Q: What chemical problem does this site on a phage tail protein from Pseudomonadota pose for an antibody?

A: Its strands, loops and helix mix hydrophobic side chains with lysines, acids and exposed backbone. A binder has to cover the greasy patches while giving the polar groups partners in place of water. All structures and binding outcomes here are computed, not measured.

Q: The target is: MQVTGRVFITVKGQRLRSKEGAKLRNFGEVERTGVEADTGVAGYKEATRIPEIECTLIHASDTSLSDLLNIKSENISFDTDTGRSYVLRGAWCTGAFELASGELNVKFQGMKCEEA

The starting Fv is: VH: QVQLVQSGAEVKKPGASVKVSCKASGYTDNAIGNSWVRQAPGQGIEWMGWINLIDGNTNYAQKVQGRVTMTTDRSTSTAYMDLRSLRSDDTAVYYCAREFYLETPDPFDSKTTMVWGQGTTVTVSS VL: DVVMTQSPLSLPVTLGQPASISCRSSQSLDGILGFKKLNWFQQRPGQSPRRLIYKVSNRDSGVPDRFSGSGSGTDFTLKISRVEAEDVGFYYCMQDTYNPDTFGGGTKVEIK

Predicted starting complex, target first:
Amino acid sequence: MQVTGRVFITVKGQRLRSKEGAKLRNFGEVERTGVEADTGVAGYKEATRIPEIECTLIHASDTSLSDLLNIKSENISFDTDTGRSYVLRGAWCTGAFELASGELNVKFQGMKCEEA
Amino acid sequence: QVQLVQSGAEVKKPGASVKVSCKASGYTDNAIGNSWVRQAPGQGIEWMGWINLIDGNTNYAQKVQGRVTMTTDRSTSTAYMDLRSLRSDDTAVYYCAREFYLETPDPFDSKTTMVWGQGTTVTVSS
Amino acid sequence: DVVMTQSPLSLPVTLGQPASISCRSSQSLDGILGFKKLNWFQQRPGQSPRRLIYKVSNRDSGVPDRFSGSGSGTDFTLKISRVEAEDVGFYYCMQDTYNPDTFGGGTKVEIK
Repeated sequence: MQVTGRVFITVKGQRLRSKEGAKLRNFGEVERTGVEADTGVAGYKEATRIPEIECTLIHASDTSLSDLLNIKSENISFDTDTGRSYVLRGAWCTGAFELASGELNVKFQGMKCEEA
Repeated sequence: QVQLVQSGAEVKKPGASVKVSCKASGYTDNAIGNSWVRQAPGQGIEWMGWINLIDGNTNYAQKVQGRVTMTTDRSTSTAYMDLRSLRSDDTAVYYCAREFYLETPDPFDSKTTMVWGQGTTVTVSS
Repeated sequence: DVVMTQSPLSLPVTLGQPASISCRSSQSLDGILGFKKLNWFQQRPGQSPRRLIYKVSNRDSGVPDRFSGSGSGTDFTLKISRVEAEDVGFYYCMQDTYNPDTFGGGTKVEIK
């Protein structure tokens, strides 16, 4: 799912402001593959696509980057201006980089995503 | 209920490598990450690094950066730590610790639990 | 690296009495995102470490409620409301707000 418009990202009760165009991907999606390995993500050769939030945070600093990169298991809310809310549970930061001064592109992945 | 079983004790010479394994005794799909720490005789605990068990991303302590590689084998629920170019001050008990996601009804409550392996003694002597 | 300093280094305690261990970080653990990832570990004699507390005040699964954590900024405390014989051993604080993760030097708890 991709959301356009204003989106609020909340981590441990602290609301972060992202630019428009934040994305929530792989909500509830399952990928079936012929894998032989046992994984921590999926059972019978079904692989749940890893749910993901990508956003651009504004008013970020160097310490914000360190905080983000050290997220290992947090619940992250993705709240839309249409009143829908989603929670990415057990989320970690998979990457962050500076786009411009004070702007960080951030990607979070998690164990599961559900509508709140 | 999950237990982590580490590989057995190792005696190595300086310059050699060691690979320690850490296997979960039961299957769980809620494992997030695996940390490795070490404890030299009579000393405190030193963090060595962490691996995300889902995406394979790693983060290493600066003191061992360039000498350590952490990997995972999802099919066997096993994490590995390979430490190269061993020195006498690498003599320690090496522990793995694995963090598991726990589901709760509160969307702001990110609950986990941590399970530890029994430790692997690595002795580096000439 | 964030330096974690524990006090006391040795803590003789009386069974049934409260005990308190302090941990101080070299910089505030109040990250810009509001995370205070300060953890407490117990290591009983001859055993692997065990996580007691994570995120300052959350008890790990199976940890008795006589253990509690508190603090903010640079100052953190682990309390044992009533010490039991099985509580002897070493206690370590650890921060994972900032990379790399760093441990305190440990506090030995022993029965007087």

Numbering each chain sequentially, where do the loops sit?

A: Heavy CDR-H2 lies against target W92, and CDR-H3 reaches from target S73 to K112. The light chain covers the region around target D67, N70 and E74.

Q: Which way does binding move with heavy D29H+D109N?

A: Sharply upward, in the prediction. Heavy 29, in CDR-H1, only grazes target M111 as either residue. Heavy 109, in CDR-H3, gives up a backbone hydrogen bond to target N75 and sits loosely by N75 and K12. Heavy D106 gains backbone bonds to target N75 and R89, and heavy N57 bonds to the target T94 backbone, though heavy N52 and P107 lose packing. Neither substitution can be credited alone. This variant becomes the parent, the design that changes are made in and compared with.

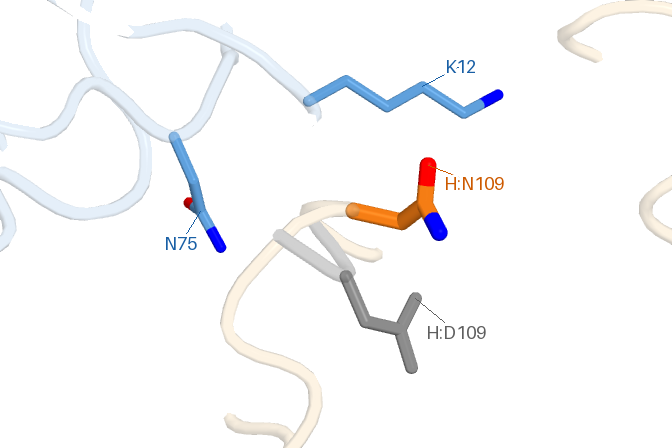
Heavy D109N, with the old side chain gray, the new one orange, and target K12 and N75 blue. Here and below, any dashes link polar atoms that lie close in one sampled model; the text counts only contacts that most of the models share.

Q: Does heavy I54Q weaken the interaction?

A: Yes, predicted binding is far weaker. In CDR-H2, isoleucine rests on target W92. Glutamine touches both W92 and M111, but heavy D55 and N57 lose their hydrogen bonds to target T94. A polar amide probably suits this hydrophobic patch poorly, and isoleucine stays.

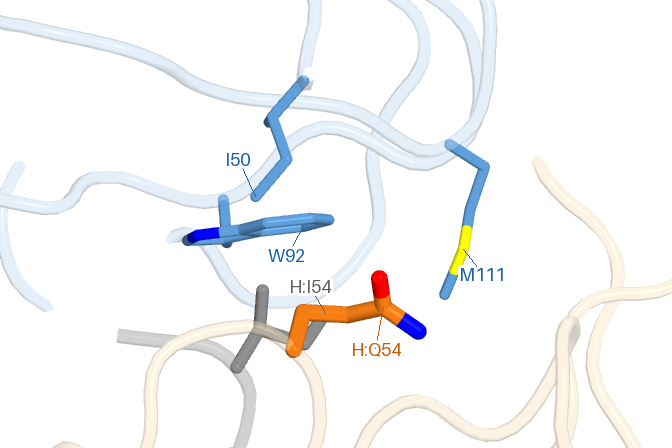
Heavy I54Q beside target I50, W92 and M111.

Q: How would you characterise heavy F108Y + light N99K?

A: As strongly unfavourable in the model. Heavy F108 brushes target K12, G13 and N75, while light N99 makes a backbone hydrogen bond to target S66. The variant cannot be placed reliably, so the blame could lie with the added hydroxyl, the added charge or both.

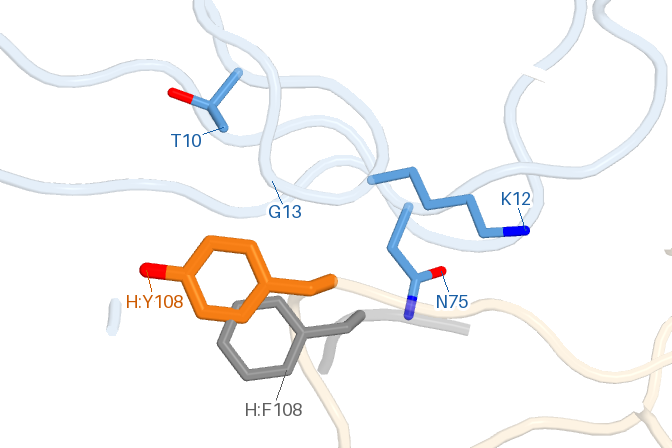
Heavy F108Y near target K12, G13 and N75.

Q: Is binding increased, decreased or unchanged by light I32P?

A: Decreased, by prediction. This CDR-L1 isoleucine lies against target S64 and D67, with a backbone hydrogen bond to D67. Proline touches target T63 and D67 and bonds to Q14 instead. Its lack of a backbone NH may explain the lost bond. The parent stands.

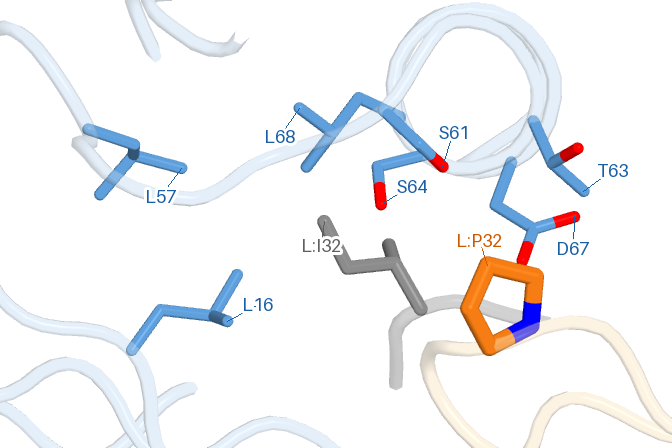
Light I32P among target T63, S64 and D67.

Q: Does heavy N59S disrupt association?

A: No, association is predicted to improve, and the substitution is kept. The CDR-H2 asparagine skims target N70, whereas serine makes no lasting contact. The contacts do not explain the gain.

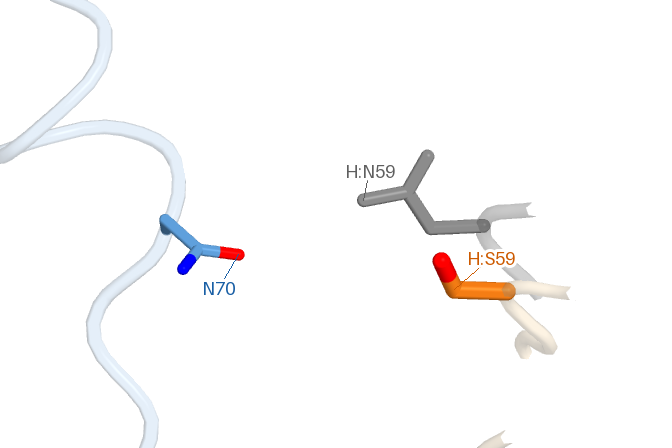
Heavy N59S near target N70.

Q: What direction does binding take with the reversal heavy H29D?

A: Modelled binding falls steeply, so histidine stays. Either residue scarcely reaches target M111, yet light L33 and F35 lose some packing, while light K55 gains a bond to the target S73 backbone. This isolates heavy 29 as important, perhaps through charge or loop shape, though its own contacts show no reason.

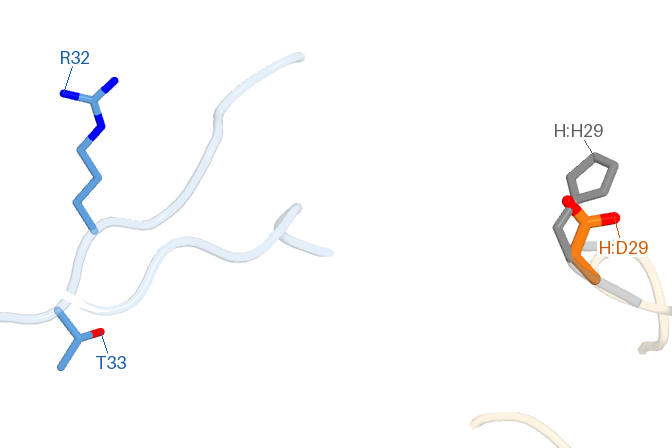
Heavy H29D with target R32 and T33.

Q: Is the interaction weaker with heavy N52S+E103K?

A: Yes, it is expected to be much weaker. Heavy N52 only grazes target W92, but heavy E103 forms a salt bridge with target K112. The variant has no dependable pose. Lysine facing lysine plausibly repels, although the serine's share is unknown.

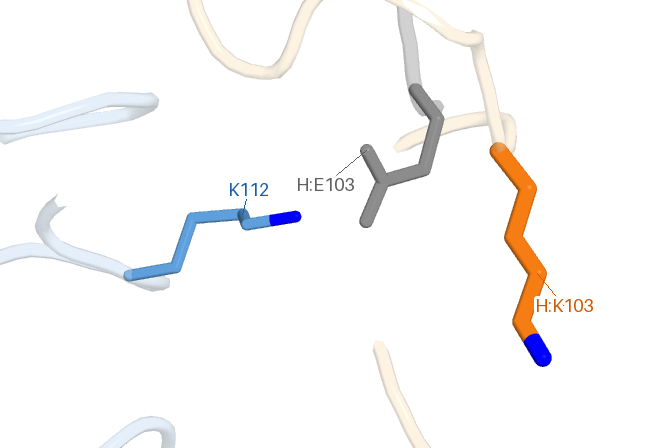
Heavy E103K, laid onto the parent's pose, beside target K112.

Q: What is the effect of heavy N52L + light K55N?

A: Very unfavourable for computed binding. Leucine replaces the asparagine at the edge of target W92, and CDR-L2 loses the lysine that pairs with target E74. No trustworthy arrangement emerges. The missing salt bridge is a reasonable suspect, but the substitutions are not separated.

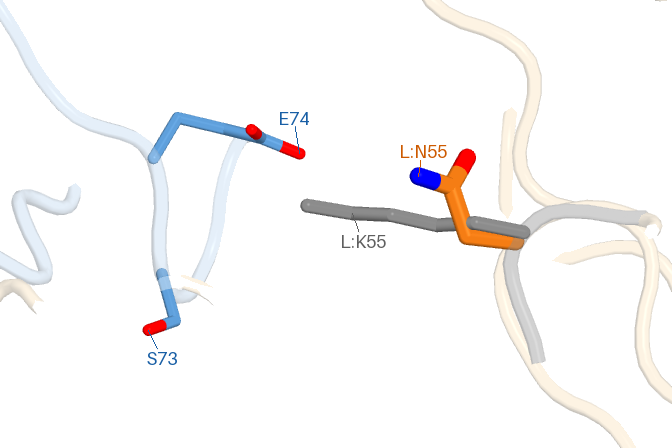
Light K55N, overlaid on the parent's pose, with target S73 and E74.

Q: How would you classify binding with heavy P107W?

A: Greatly decreased, the model says. The CDR-H3 proline makes a backbone hydrogen bond to target N75, and with tryptophan the placement is uncertain. The indole may simply be too bulky here.

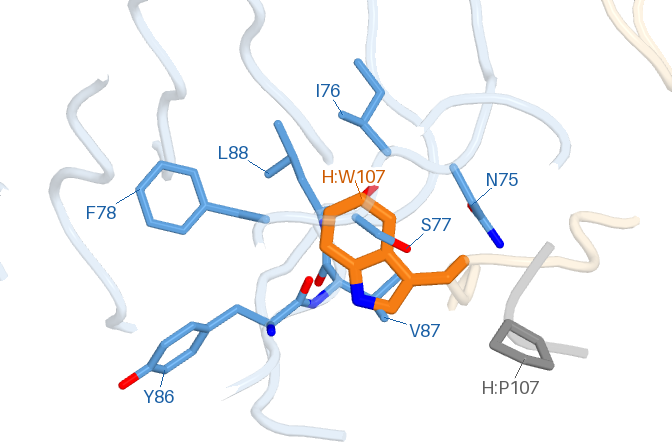
Heavy P107W, laid onto the parent's pose, near target N75, S77 and V87.

Q: Is association disrupted by heavy S110V + light G34K?

A: Yes, severely, according to the prediction. Heavy S110 hydrogen-bonds to target S73, and valine lacks its hydroxyl. Light G34 lies just beside target K12, where another lysine could be repelled. Without a reliable structure for the variant, either explanation remains possible.

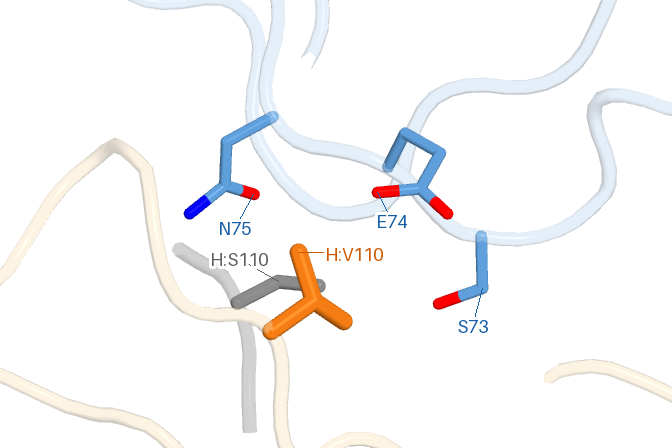
Heavy S110V beside target S73, E74 and N75.

Q: Does binding go up or down with light T97V?

A: Predicted binding goes far down. This CDR-L3 position keeps its backbone hydrogen bond to target N70, but heavy D55 loses its bond to target T94, and heavy P107 its bond to target N75. Valine is similar in size, so threonine's hydroxyl may help hold the loop in shape.

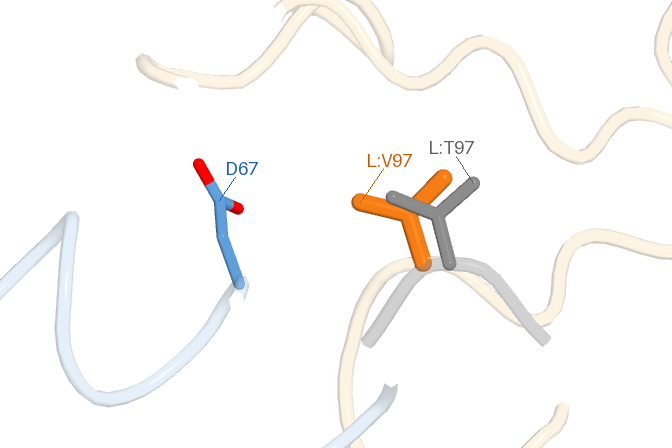
Light T97V near target D67.

Q: Does heavy P107H loosen the interaction?

A: No, it is predicted to tighten, and this becomes the parent. Histidine keeps the backbone bond to target N75 and adds packing against target V87, while light I32 settles onto target D67. Its ring seems large enough to reach V87 without the crowding suspected for tryptophan.

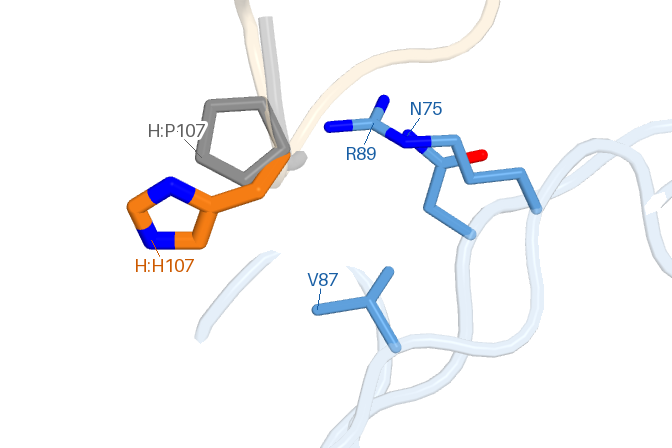
Heavy P107H with target N75, V87 and R89.

Q: How does heavy I54Q fare in this parent?

A: Modelled binding again suffers badly. Isoleucine now nestles against target I50, W92 and M111, and glutamine leaves no convincing pose. The same result in different parents supports a need for hydrophobic contact here.

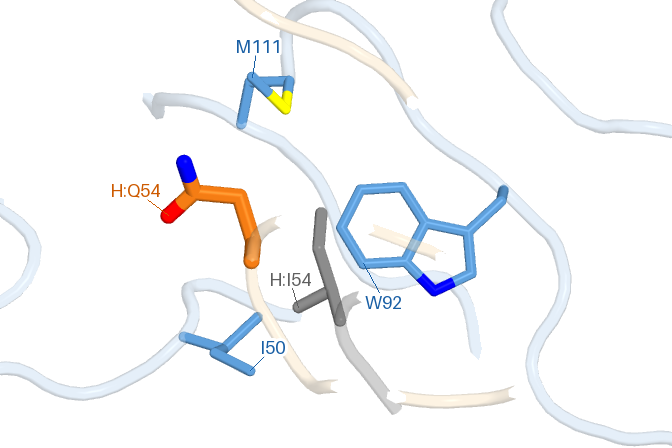
Heavy I54Q with target I50, W92 and M111.

Q: Does heavy D55E + light Y98N raise binding, lower it or leave it unchanged?

A: It lowers computed binding greatly. Heavy D55 hydrogen-bonds to target W92 and T94, and light Y98 leans on target D67. Glutamate may overreach, and asparagine offers less surface than tyrosine, but the variant's placement is too uncertain to say which matters.

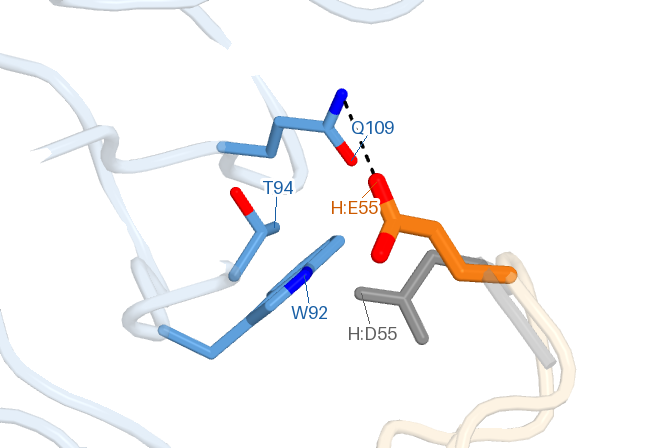
Heavy D55E near target W92, T94 and Q109.

Q: Which design comes out best?

A: The one carrying heavy D29H+N59S+P107H+D109N. Its interface is confidently modelled, and it is predicted to bind far better than the start: VH: QVQLVQSGAEVKKPGASVKVSCKASGYTHNAIGNSWVRQAPGQGIEWMGWINLIDGNTSYAQKVQGRVTMTTDRSTSTAYMDLRSLRSDDTAVYYCAREFYLETPDHFNSKTTMVWGQGTTVTVSS VL: DVVMTQSPLSLPVTLGQPASISCRSSQSLDGILGFKKLNWFQQRPGQSPRRLIYKVSNRDSGVPDRFSGSGSGTDFTLKISRVEAEDVGFYYCMQDTYNPDTFGGGTKVEIK

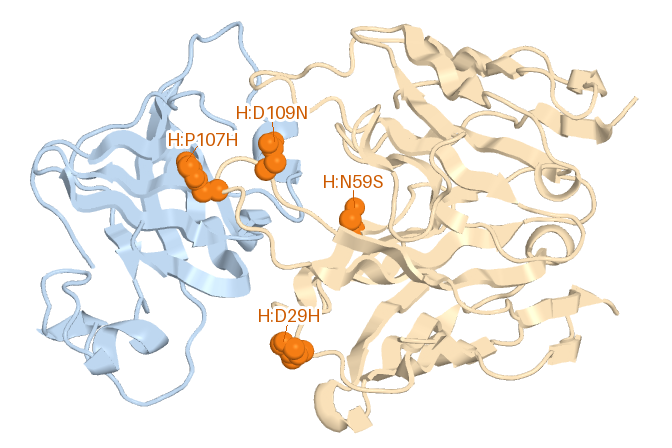
The final complex, with the target pale blue, the binder pale orange and the substituted side chains as orange spheres.

Q: So what does this target want from a binder?

A: The predictions favour hydrophobic cover, with heavy I54 on target I50, W92 and M111, and light I32, L33 and F35 across the surface from target V11 to D67. Around these, the best design pairs charges: heavy E103 with target K112, light K55 with target E74, and light D96 and D101 with target K72. Short polar side chains at heavy 55, 57 and 110 supply hydrogen bonds, and the CDR-H3 backbone engages target N75 and R89.

Single substitutions support histidine at heavy 29 and 107, serine at heavy 59 and threonine at light 97. They argue against glutamine at heavy 54, tryptophan at heavy 107 and proline at light 32. Breaking the salt bridges also looks costly, though that evidence comes only from paired substitutions.